# Fitting an antibody to an SRPBCC family protein

The surface this antibody covers is a stretch of beta strands edged by loops and bits of helix. It belongs to an SRPBCC family protein, and it mixes a proline, a tryptophan and several glycines with charged side chains, most of them acidic.

The target sequence: MTLTIRKSVMLSASKDTVWDHLTRAELLGKWFNPARADLSEGQPYELYNAANDNTLCWGTVEKLSPKDHMRWSFTVSPLNGTMTTVTWDLETVPGGTQLSLVHSGLPEGAEDFAVVLGFDKGWHEFMGRLHEIDKMGLPTPCHELT

The starting binder, an antibody's paired variable domains: VH: EVQLVESGGGLIQPGGSLRLSCAASGLTISNHMMSWVRQAPGKGLEWVSVIVNKDYTDYADSVKGRFTISRDNSKNTLYLQMNSLRAEDTAVYYCARGPLKLSSWGQGTLVTVSS VL: DIQMTQSPSSLSASVGDRVTITCQASQDINKYLNWYQQKPGKAPKLLIYDAKKLQTGVPSRFSGSGSGTDFTFTISSLQPEDIATYYCQQFKKFPITFGQGTRLEIK

This is the structural model for those sequences.
């Protein structure tokens, strides 16, 4: 048996803009952590701490359906090589975009419980940050990337 | 301090097999992408393979189907199984942390494929 | 595959000279390029990552610039210990590829 974390946030931005904040290396860094390169299907990825350049989480982009769905294999140092799954889904709703996260495959043993709680708290804080930045207007891809 | 120490190189005939090892200290290999990079004598660097996890490995086209990267997390050791060796596989083989940022390298082990 | 072309293939310069090496990618790699130094008989060493960021412990005379397809590596004042071969490496997309190398010698 494994544990699952589920989070959703409502954003005023379009799917296009939200998608760029999930896939472009520097835009991920505005709310979460920057990637070393833009995320692409079938490619390995690393997210890192910009202040000290240490790798924070890594895996492979297992599936990528542009502007709709992305699945990561995902791990961090405290998981000691155990891979988990992070799934992102975008849905157009009145007034913007619903962004949903499912983080599954989490270990349920007592020895890993602090790590699982850290993920739950971390996702809450990071997706809240994305929501706060969205209130100020998320940058569009054309203006940010030129 | 991160140390990566390669071993298992040597002289082998074409068509033969070798397994290279890379023992790590100061670094837990299961927490990083790990790569093999090779350098033919007098030539440049060529990326050979990466392991991200047990379910994702990748290879340069020149070695696909012949080489297999793996690791034993309990021994903190990276491996490269090289089968069907050819003269053009002659090189110093380095293990490294990466490849998105190849920040730590071993000293290399020489593989010579010659009759 | 993304091809990386370095220029020049070799050069000689005097201590104190400004040295410039270029690297060109066959397609846009954004800033996803690293520079390595390899001294004779040694493993490569990372000097510059993400096109222009200096790796910890690397002297400030080393620098990098560029984005897209054209990148430059510079040694502002050449020192005797800088005798090495220098490589660029893209990490935008697998397979990972390196430039052919630039061998730097002291006159």
């Amino acid at each position: 048996m494994t544990l699952t974390i589920r989070k959703s946030v409502m954003l005023s931005a379009s799917k296009d803009t939200v998608w760029d904040h999930l896939t472009r290396a520097e835009l991920l860094g505005k709310w979460f952590n920057p990637a070393r390169a833009d995320l692409s299907e079938g490619q390995p990825y690393e997210l890192y701490n910009a202040a000290n350049d240490n790798t924070l989480c890594w895996g492979t982009v297992e599936k990528l359906s542009p502007k709709d769905h992305m699945r990561w294999s995902f791990t961090v140092s405290p998981l000691n090589g155990t891979m988990t799954t992070v799934t992102w889904d975008l849905e157009t709703v009145p007034g913007g975009t619903q962004l949903s996260l499912v983080h599954s495959g989490l270990p349920e043993g007592a020895e890993d419980f602090a790590v699982v709680l850290g993920f739950d708290k971390g996702w809450h804080e990071f997706m809240g940050r994305l929501h706060e930045i969205d209130k100020m207007g998320l940058p569009t891809p054309c203006h940010e990337l030129t | 301090e991160v140390q990566l120490v390669e071993s298992g190189g040597g002289l082998i005939q074409p068509g033969g097999s070798l397994r290279l090892s890379c023992a790590a200290s100061g670094l837990t290999i299961s927490n990083h992408m790990m790569s093999w990079v090779r350098q033919a004598p007098g030539k440049g660097l060529e990326w050979v393979s990466v392991i991200v996890n047990k379910d994702y490995t990748d290879y340069a086209d020149s070695v696909k189907g012949r080489f297999t990267i793996s690791r034993d997390n309990s021994k903190n050791t990276l491996y490269l199984q090289m089968n069907s060796l050819r003269a053009e596989d002659t090189a110093v083989y380095y293990c490294a942390r990466g490849p998105l940022k190849l920040s730590s390298w071993g000293q290399g082990t020489l593989v010579t494929v010659s009759s | 595959d993304i091809q990386m072309t370095q220029s020049p293939s070799s050069l000689s310069a005097s201590v104190g000279d400004r040295v410039t090496i270029t690297c060109q990618a066959s397609q846009d790699i954004n800033k996803y390029l690293n520079w390595y130094q390899q001294k004779p008989g040694k493993a490569p060493k990372l000097l510059i990552y993400d096109a222009k960021k200096l790796q910890t412990g690397v002297p400030s005379r080393f620098s990098g610039s560029g984005s897209g397809t054209d990148f430059t590596f510079t040694i502002s004042s050449l020192q005797p210990e800088d005798i090495a071969t220098y490589y660029c490496q893209q990490f935008k997309k697998f397979p990972i590829t390196f430039g052919q190398g630039t061998r730097l010698e002291i006159k």

All structures and outcomes here are computed predictions, plausible but never checked by measurement.

Each trial makes two mutations in the working design, the best so far. Numbering runs sequentially along each chain and follows no antibody scheme. Binder residues are labelled heavy-chain or light-chain; all others belong to the target.

## Arginine in place of heavy-chain Ser103, asparagine in place of light-chain Lys93

The serine has no steady contact, and the lysine grazes target Gln43. Introduced into this binder, the pair is a large predicted improvement for binding, and both mutations are carried forward.

The arginine forms a salt bridge with Asp53, despite lying near the like-charged Arg36. The binder shifts, setting heavy-chain Pro99 against Pro44 and Glu46, while light-chain Tyr32 gains a hydrogen bond to the Asp38 backbone. Charge pairing and the new seating probably both help.

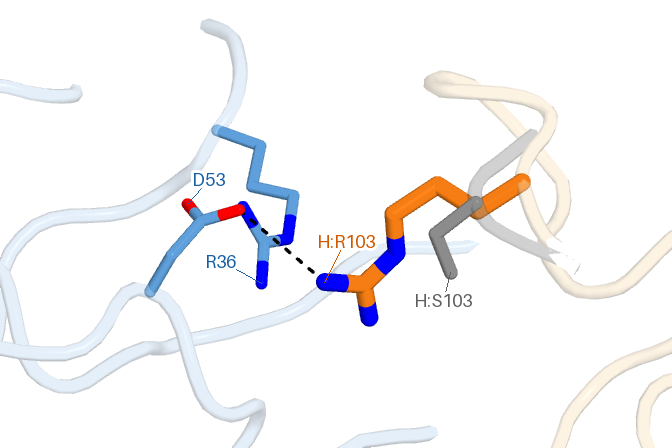
Arginine (orange) in place of heavy-chain Ser103 (gray), with target Arg36 and Asp53 (blue). Throughout, dashed lines are the polar contacts of just the one model drawn; only those that persist from model to model count as bonds in the text.

## Phenylalanine in place of heavy-chain Pro99, leucine in place of light-chain Gln55

The proline rests on Pro44 and Glu46; the glutamine makes no lasting contact. With these mutations, the modelled binder appears to bind far less tightly. No reliable placement emerges, perhaps because the loop needs proline's rigidity.

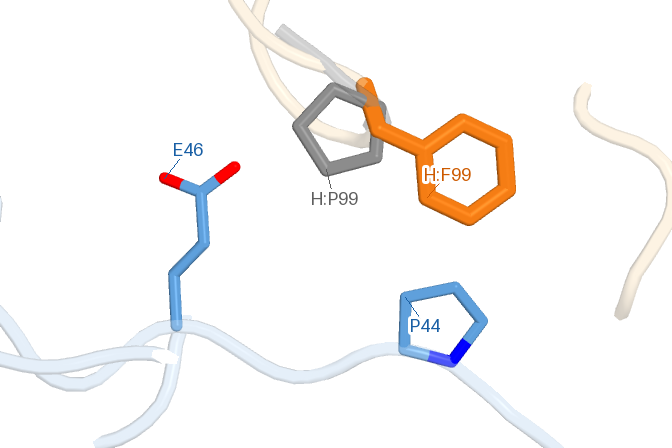
Phenylalanine in place of heavy-chain Pro99, with target Pro44 and Glu46.

## Glutamate in place of heavy-chain Ser30, tryptophan in place of light-chain Phe91

The serine brushes Trp58, Asn80 and Gly81, and the phenylalanine lies against Ala37. Predicted binding places this pair far below the working design. Its position on the target is uncertain, but tryptophan's double ring may be too bulky.

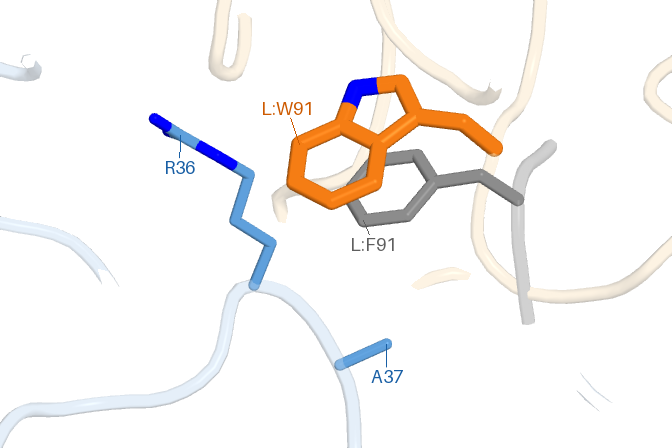
Tryptophan in place of light-chain Phe91, with target Arg36 and Ala37.

## Phenylalanine in place of light-chain Tyr49, tryptophan in place of light-chain Phe91

The tyrosine, a framework residue, meets Asp53, and the original phenylalanine meets Ala37. The computed interface after these mutations is plausibly much less stable, with no dependable arrangement. Suspicion of tryptophan grows, though neither trial tests it alone.

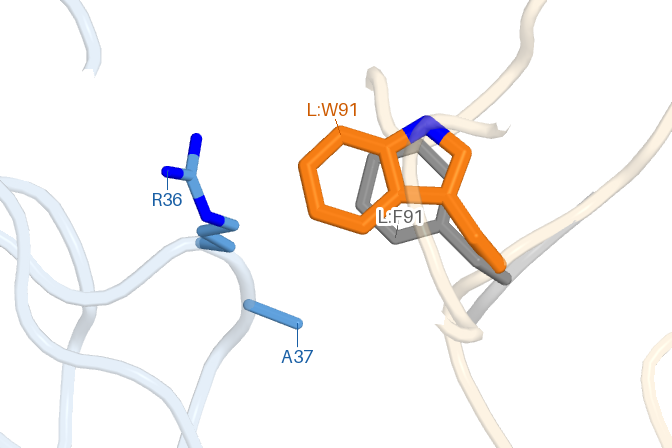
Tryptophan in place of light-chain Phe91, shown with target Arg36 and Ala37.

## Glutamine in place of light-chain Phe91, histidine in place of light-chain Asn93

The phenylalanine covers Ala37, while the asparagine skims Ser40 and Gln43. The mutations are expected to weaken binding greatly. The complex is too uncertain to read, though polar glutamine may be a poor partner for alanine's methyl group.

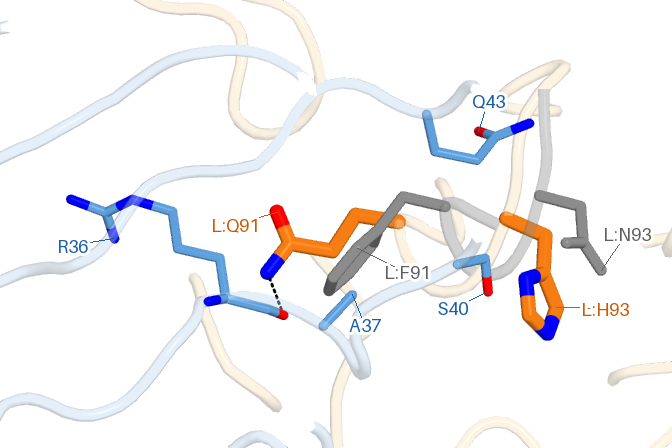
Glutamine and histidine in place of light-chain Phe91 and Asn93, with target Arg36, Ala37, Ser40 and Gln43.

## Lysine in place of heavy-chain Asp55, arginine in place of light-chain Asn93

The aspartate has no regular target partner, and the asparagine only just reaches Ser40 and Gln43. In the prediction, this pair renders the binder far less potent at binding. There are no trustworthy contacts to explain why.

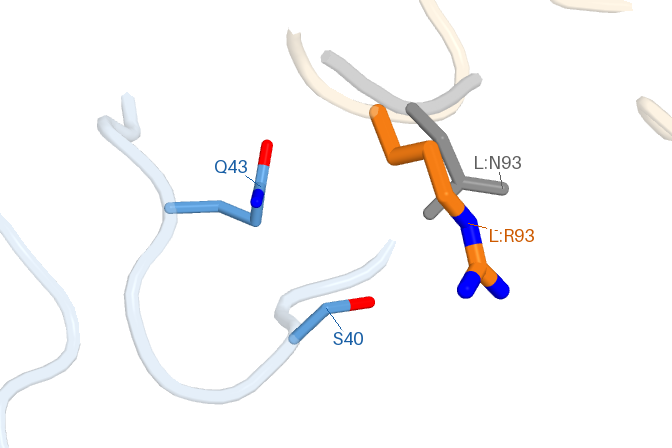
Arginine in place of light-chain Asn93, with target Ser40 and Gln43.

## Alanines in place of heavy-chain Asn53 and Leu100

The asparagine leans on Met83; the leucine lightly touches Arg36 and Glu46. Introduced together, the alanines are a large predicted setback for binding. The binder finds no clear seat, possibly because the shorter side chains remove supporting surface.

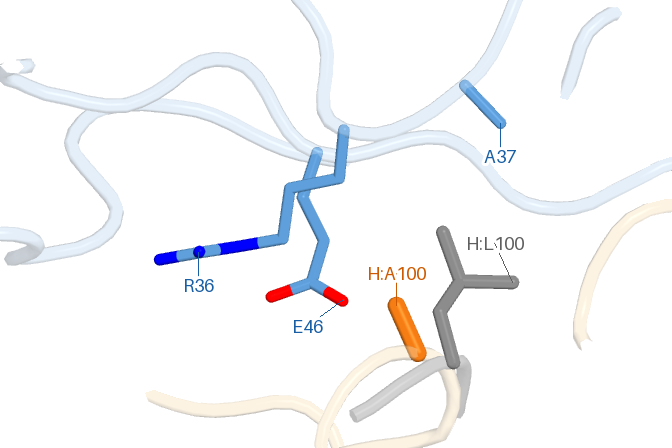
Alanine in place of heavy-chain Leu100, with target Arg36, Ala37 and Glu46.

## Serine in place of heavy-chain Asn31, arginine in place of light-chain Asn93

The heavy-chain asparagine sits against Trp58 and Ser77, and the light-chain one grazes Ser40 and Gln43. With both replaced, the modelled binder appears to hold much less tightly. Its placement is unclear; serine may be too short, or arginine too long.

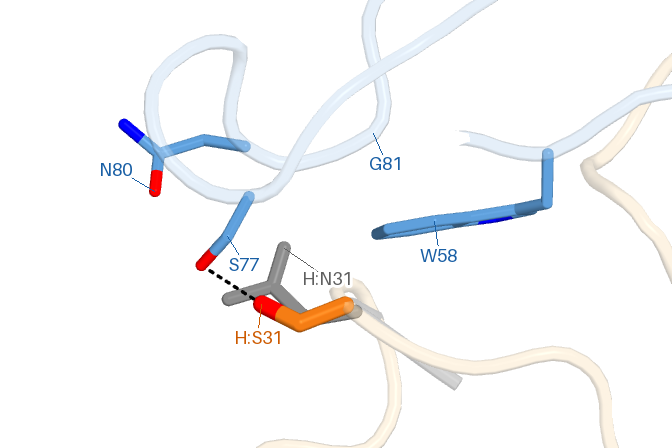
Serine in place of heavy-chain Asn31, with target Trp58 and Ser77.

## Tyrosine in place of light-chain Lys92, alanine in place of light-chain Phe94

The lysine brushes Gln43. The phenylalanine covers Gln43 and Pro44, and its backbone hydrogen-bonds to Gln43. Computed binding puts this variant far below the working design.

The tyrosine makes only glancing contact. Alanine keeps the backbone bond but loses Pro44, as does heavy-chain Tyr56, and heavy-chain Lys101 loses its salt bridge to Asp53. New hydrogen bonds to Ser40 and Gln43 apparently cannot compensate.

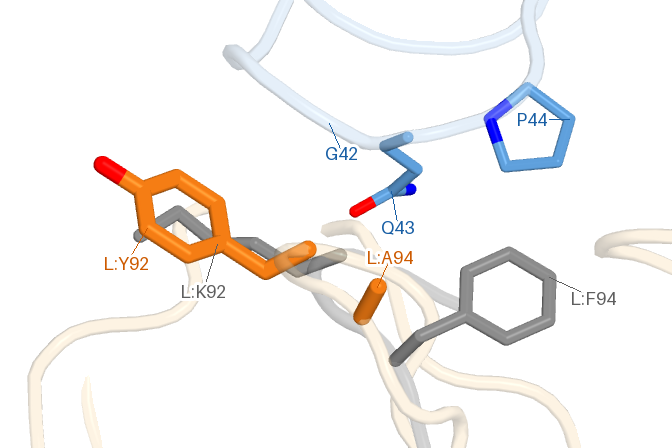
Tyrosine and alanine in place of light-chain Lys92 and Phe94, with target Gly42, Gln43 and Pro44.

## Tyrosine in place of heavy-chain Pro99, alanine in place of light-chain Phe91

The proline contacts Pro44 and Glu46, and the phenylalanine contacts Ala37. The predicted interface afterward is plausibly far less stable.

Both new residues reach Gln43, but give up Glu46 and Ala37 respectively. Heavy-chain Tyr56 also leaves Gly42 and Pro44, and light-chain Tyr32 loses its bond to the Asp38 backbone. Again, extra contact with Gln43 seems a poor trade.

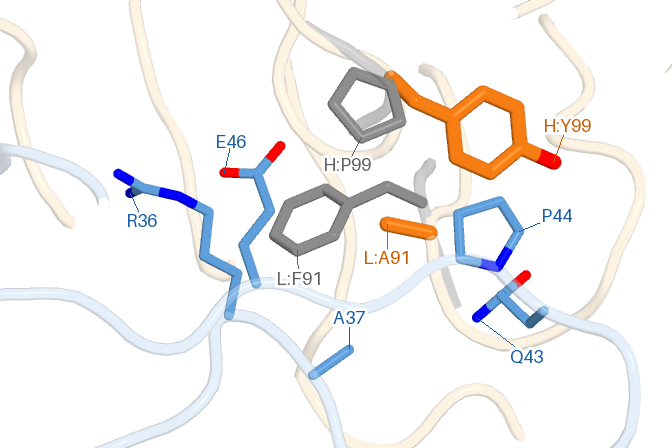
Tyrosine and alanine in place of heavy-chain Pro99 and light-chain Phe91, with target Ala37, Gln43, Pro44 and Glu46.

## Asparagine in place of light-chain Tyr49, glycine in place of light-chain Phe91

The old rings rest on Asp53 and Ala37 respectively. Replacing them is expected to weaken binding sharply. No convincing complex forms in the model, perhaps because removing so much bulk leaves gaps.

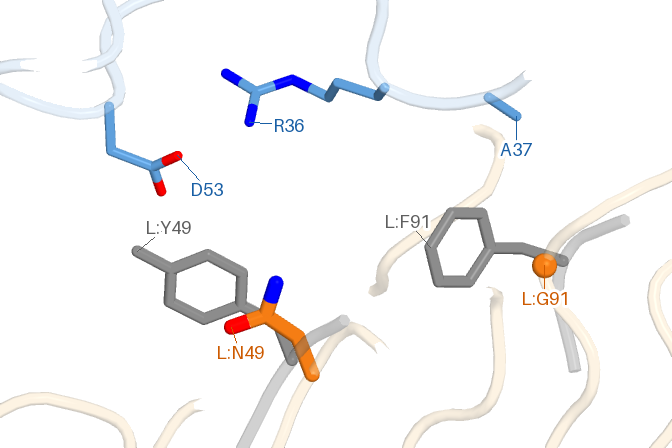
Asparagine and glycine in place of light-chain Tyr49 and Phe91, with target Arg36, Ala37 and Asp53.

## Leucine in place of heavy-chain Val52, valine in place of light-chain Asn30

The original valine fits against Pro44 and Gly59, and the asparagine skims Asp38. The pair is predicted to render the binder much less potent at binding. The geometry is unresolved, but the longer leucine may crowd a close fit.

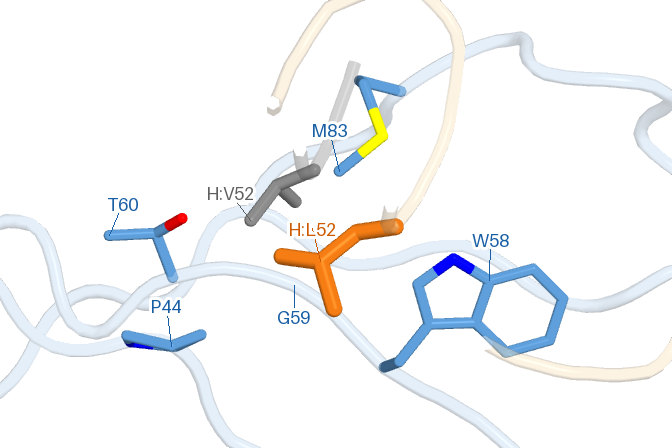
Leucine in place of heavy-chain Val52, with target Pro44 and Gly59.

## Aspartate in place of heavy-chain Asn31, tyrosine in place of light-chain Phe91

The asparagine touches Trp58 and Ser77, and the phenylalanine touches Ala37. Introduced into this binder, the mutations are a major predicted setback for binding.

Aspartate hydrogen-bonds to Ser77 but leaves Trp58, the new tyrosine keeps Ala37, and heavy-chain Tyr56 slips off Gly42. These modest changes do not fully explain so large a drop.

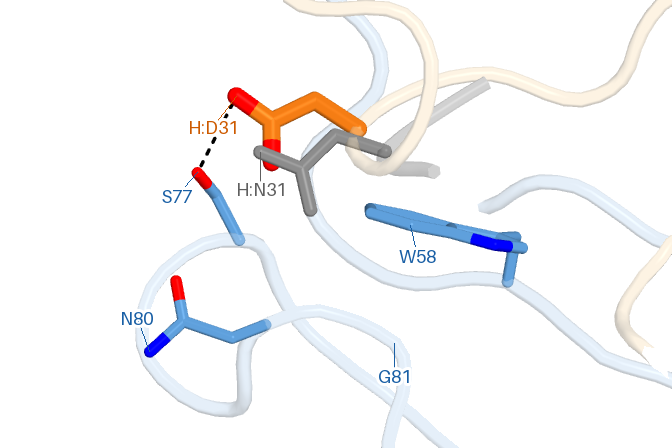
Aspartate in place of heavy-chain Asn31, with target Trp58 and Ser77.

## Phenylalanine in place of light-chain Tyr32, lysine in place of light-chain Phe91

The tyrosine lies on Ala37 and Asp38, hydrogen-bonding to the latter's side chain and backbone. The original phenylalanine also meets Ala37. With these mutations, the modelled binder appears to bind more tightly, and both join the working design.

The new ring gives up the hydrogen bonds but extends its packing to Ala25. Lysine donates a hydrogen bond to the Arg36 backbone, which its long, slender side chain may be well suited to reach. Heavy-chain Leu100 also settles against Arg36, and light-chain Lys31 against Glu26. Neither mutation can be credited alone.

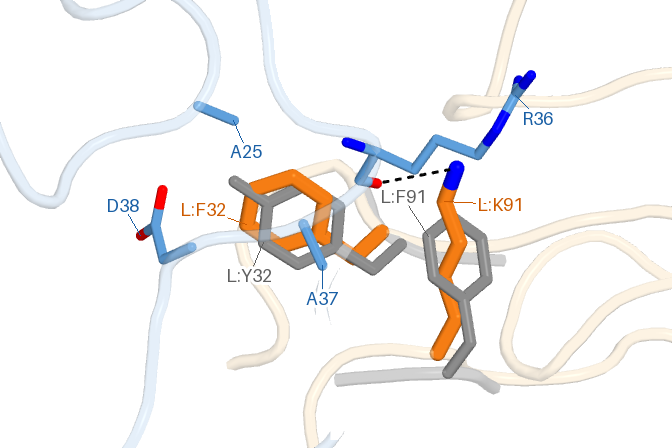
Phenylalanine and lysine in place of light-chain Tyr32 and Phe91, with target Ala25, Arg36, Ala37 and Asp38.

## Isoleucine in place of heavy-chain Ser30, phenylalanine in place of heavy-chain Tyr56

The serine grazes Trp58, Asn80 and Gly81. The tyrosine covers Gly42, Pro44 and Thr60 and hydrogen-bonds to the Gly42 backbone. Predicted binding places the pair above the working design, so both are kept.

Isoleucine nestles against Asn80 and Gly81, probably filling space that serine leaves open. Phenylalanine retains the ring's contacts without the hydrogen bond, suggesting that packing matters more here than the hydroxyl.

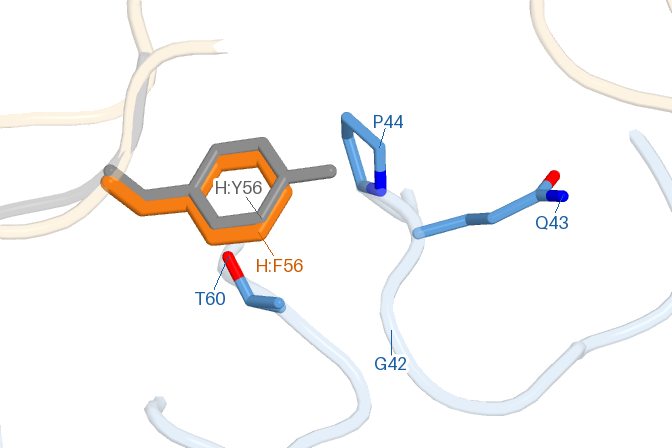
Phenylalanine in place of heavy-chain Tyr56, with target Gly42, Pro44 and Thr60.

## Histidine in place of heavy-chain Met33, tyrosine in place of light-chain Phe94

The methionine spans Glu46 and Trp58. The phenylalanine covers Gln43 and Pro44, with a backbone bond to Gln43. After these mutations, the computed interface is plausibly far less stable. It has no reliable structure, but both replacements add polarity where nonpolar packing may be preferred.

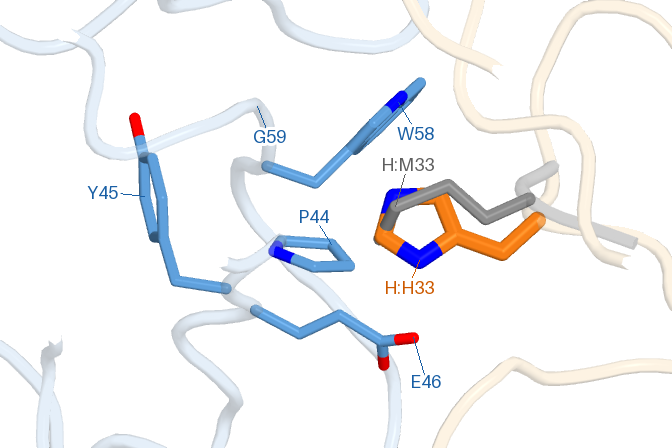
Histidine in place of heavy-chain Met33, with target Glu46 and Trp58.

## Lysine in place of light-chain Asn93, leucine in place of light-chain Phe94

The asparagine skims Ser40 and Gln43, while the phenylalanine holds Gln43 and Pro44. The pair is expected to leave binding about as it is, and the working design stays unchanged.

Leucine preserves the Pro44 contact and the backbone bond, and lysine lies along Gln43, although heavy-chain Leu100 loses Arg36. Together the new residues seem to cover for the missing ring.

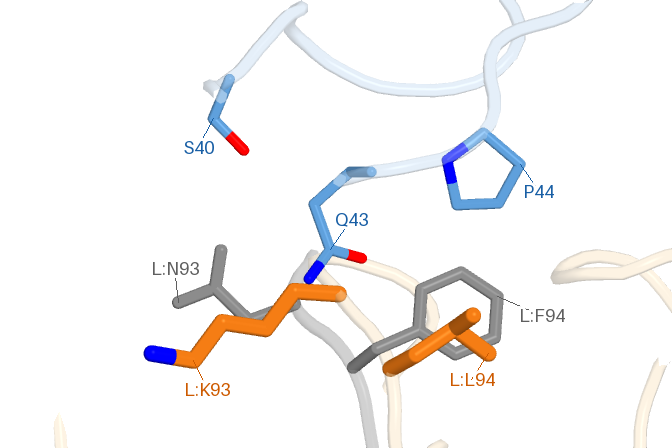
Lysine and leucine in place of light-chain Asn93 and Phe94, with target Ser40, Gln43 and Pro44.

## What this target wants

The best design overall: VH: EVQLVESGGGLIQPGGSLRLSCAASGLTIINHMMSWVRQAPGKGLEWVSVIVNKDFTDYADSVKGRFTISRDNSKNTLYLQMNSLRAEDTAVYYCARGPLKLRSWGQGTLVTVSS VL: DIQMTQSPSSLSASVGDRVTITCQASQDINKFLNWYQQKPGKAPKLLIYDAKKLQTGVPSRFSGSGSGTDFTFTISSLQPEDIATYYCQQKKNFPITFGQGTRLEIK

It carries heavy-chain Ile30, Phe56 and Arg103 with light-chain Phe32, Lys91 and Asn93. It is predicted to bind far better than the start, with a confidently modelled interface.

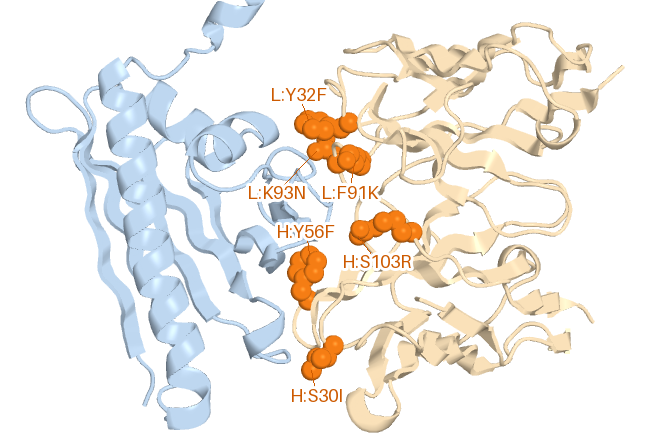
The final complex, with the target pale blue, the binder pale orange and the mutated side chains as orange spheres.

Because the mutations come in pairs, preferences at single positions remain inferences. The predictions favor nonpolar cover around target Pro44, supplied by heavy-chain Val52, Phe56 and Pro99 and a sizeable hydrophobic residue at light-chain position 94. They also favor heavy-chain Asn31 and Met33 against Trp58, heavy-chain Asn53 against Met83, and the branched heavy-chain Ile30 against Asn80 and Gly81.

Elsewhere they favor a plain aromatic ring at light-chain position 32, over Ala37, and lysines with specific partners: heavy-chain Lys101 with Asp53, light-chain Lys31 with Glu26, and light-chain Lys91 with the Arg36 backbone. The role of heavy-chain Arg103 is less certain, since its salt bridge is absent from the final model.

The predictions disfavor pairs that put an aromatic residue at heavy-chain position 99, or tryptophan, tyrosine, glutamine or a tiny residue at light-chain position 91. They also argue against gaining hydrogen bonds at the cost of packing around Pro44 or Trp58.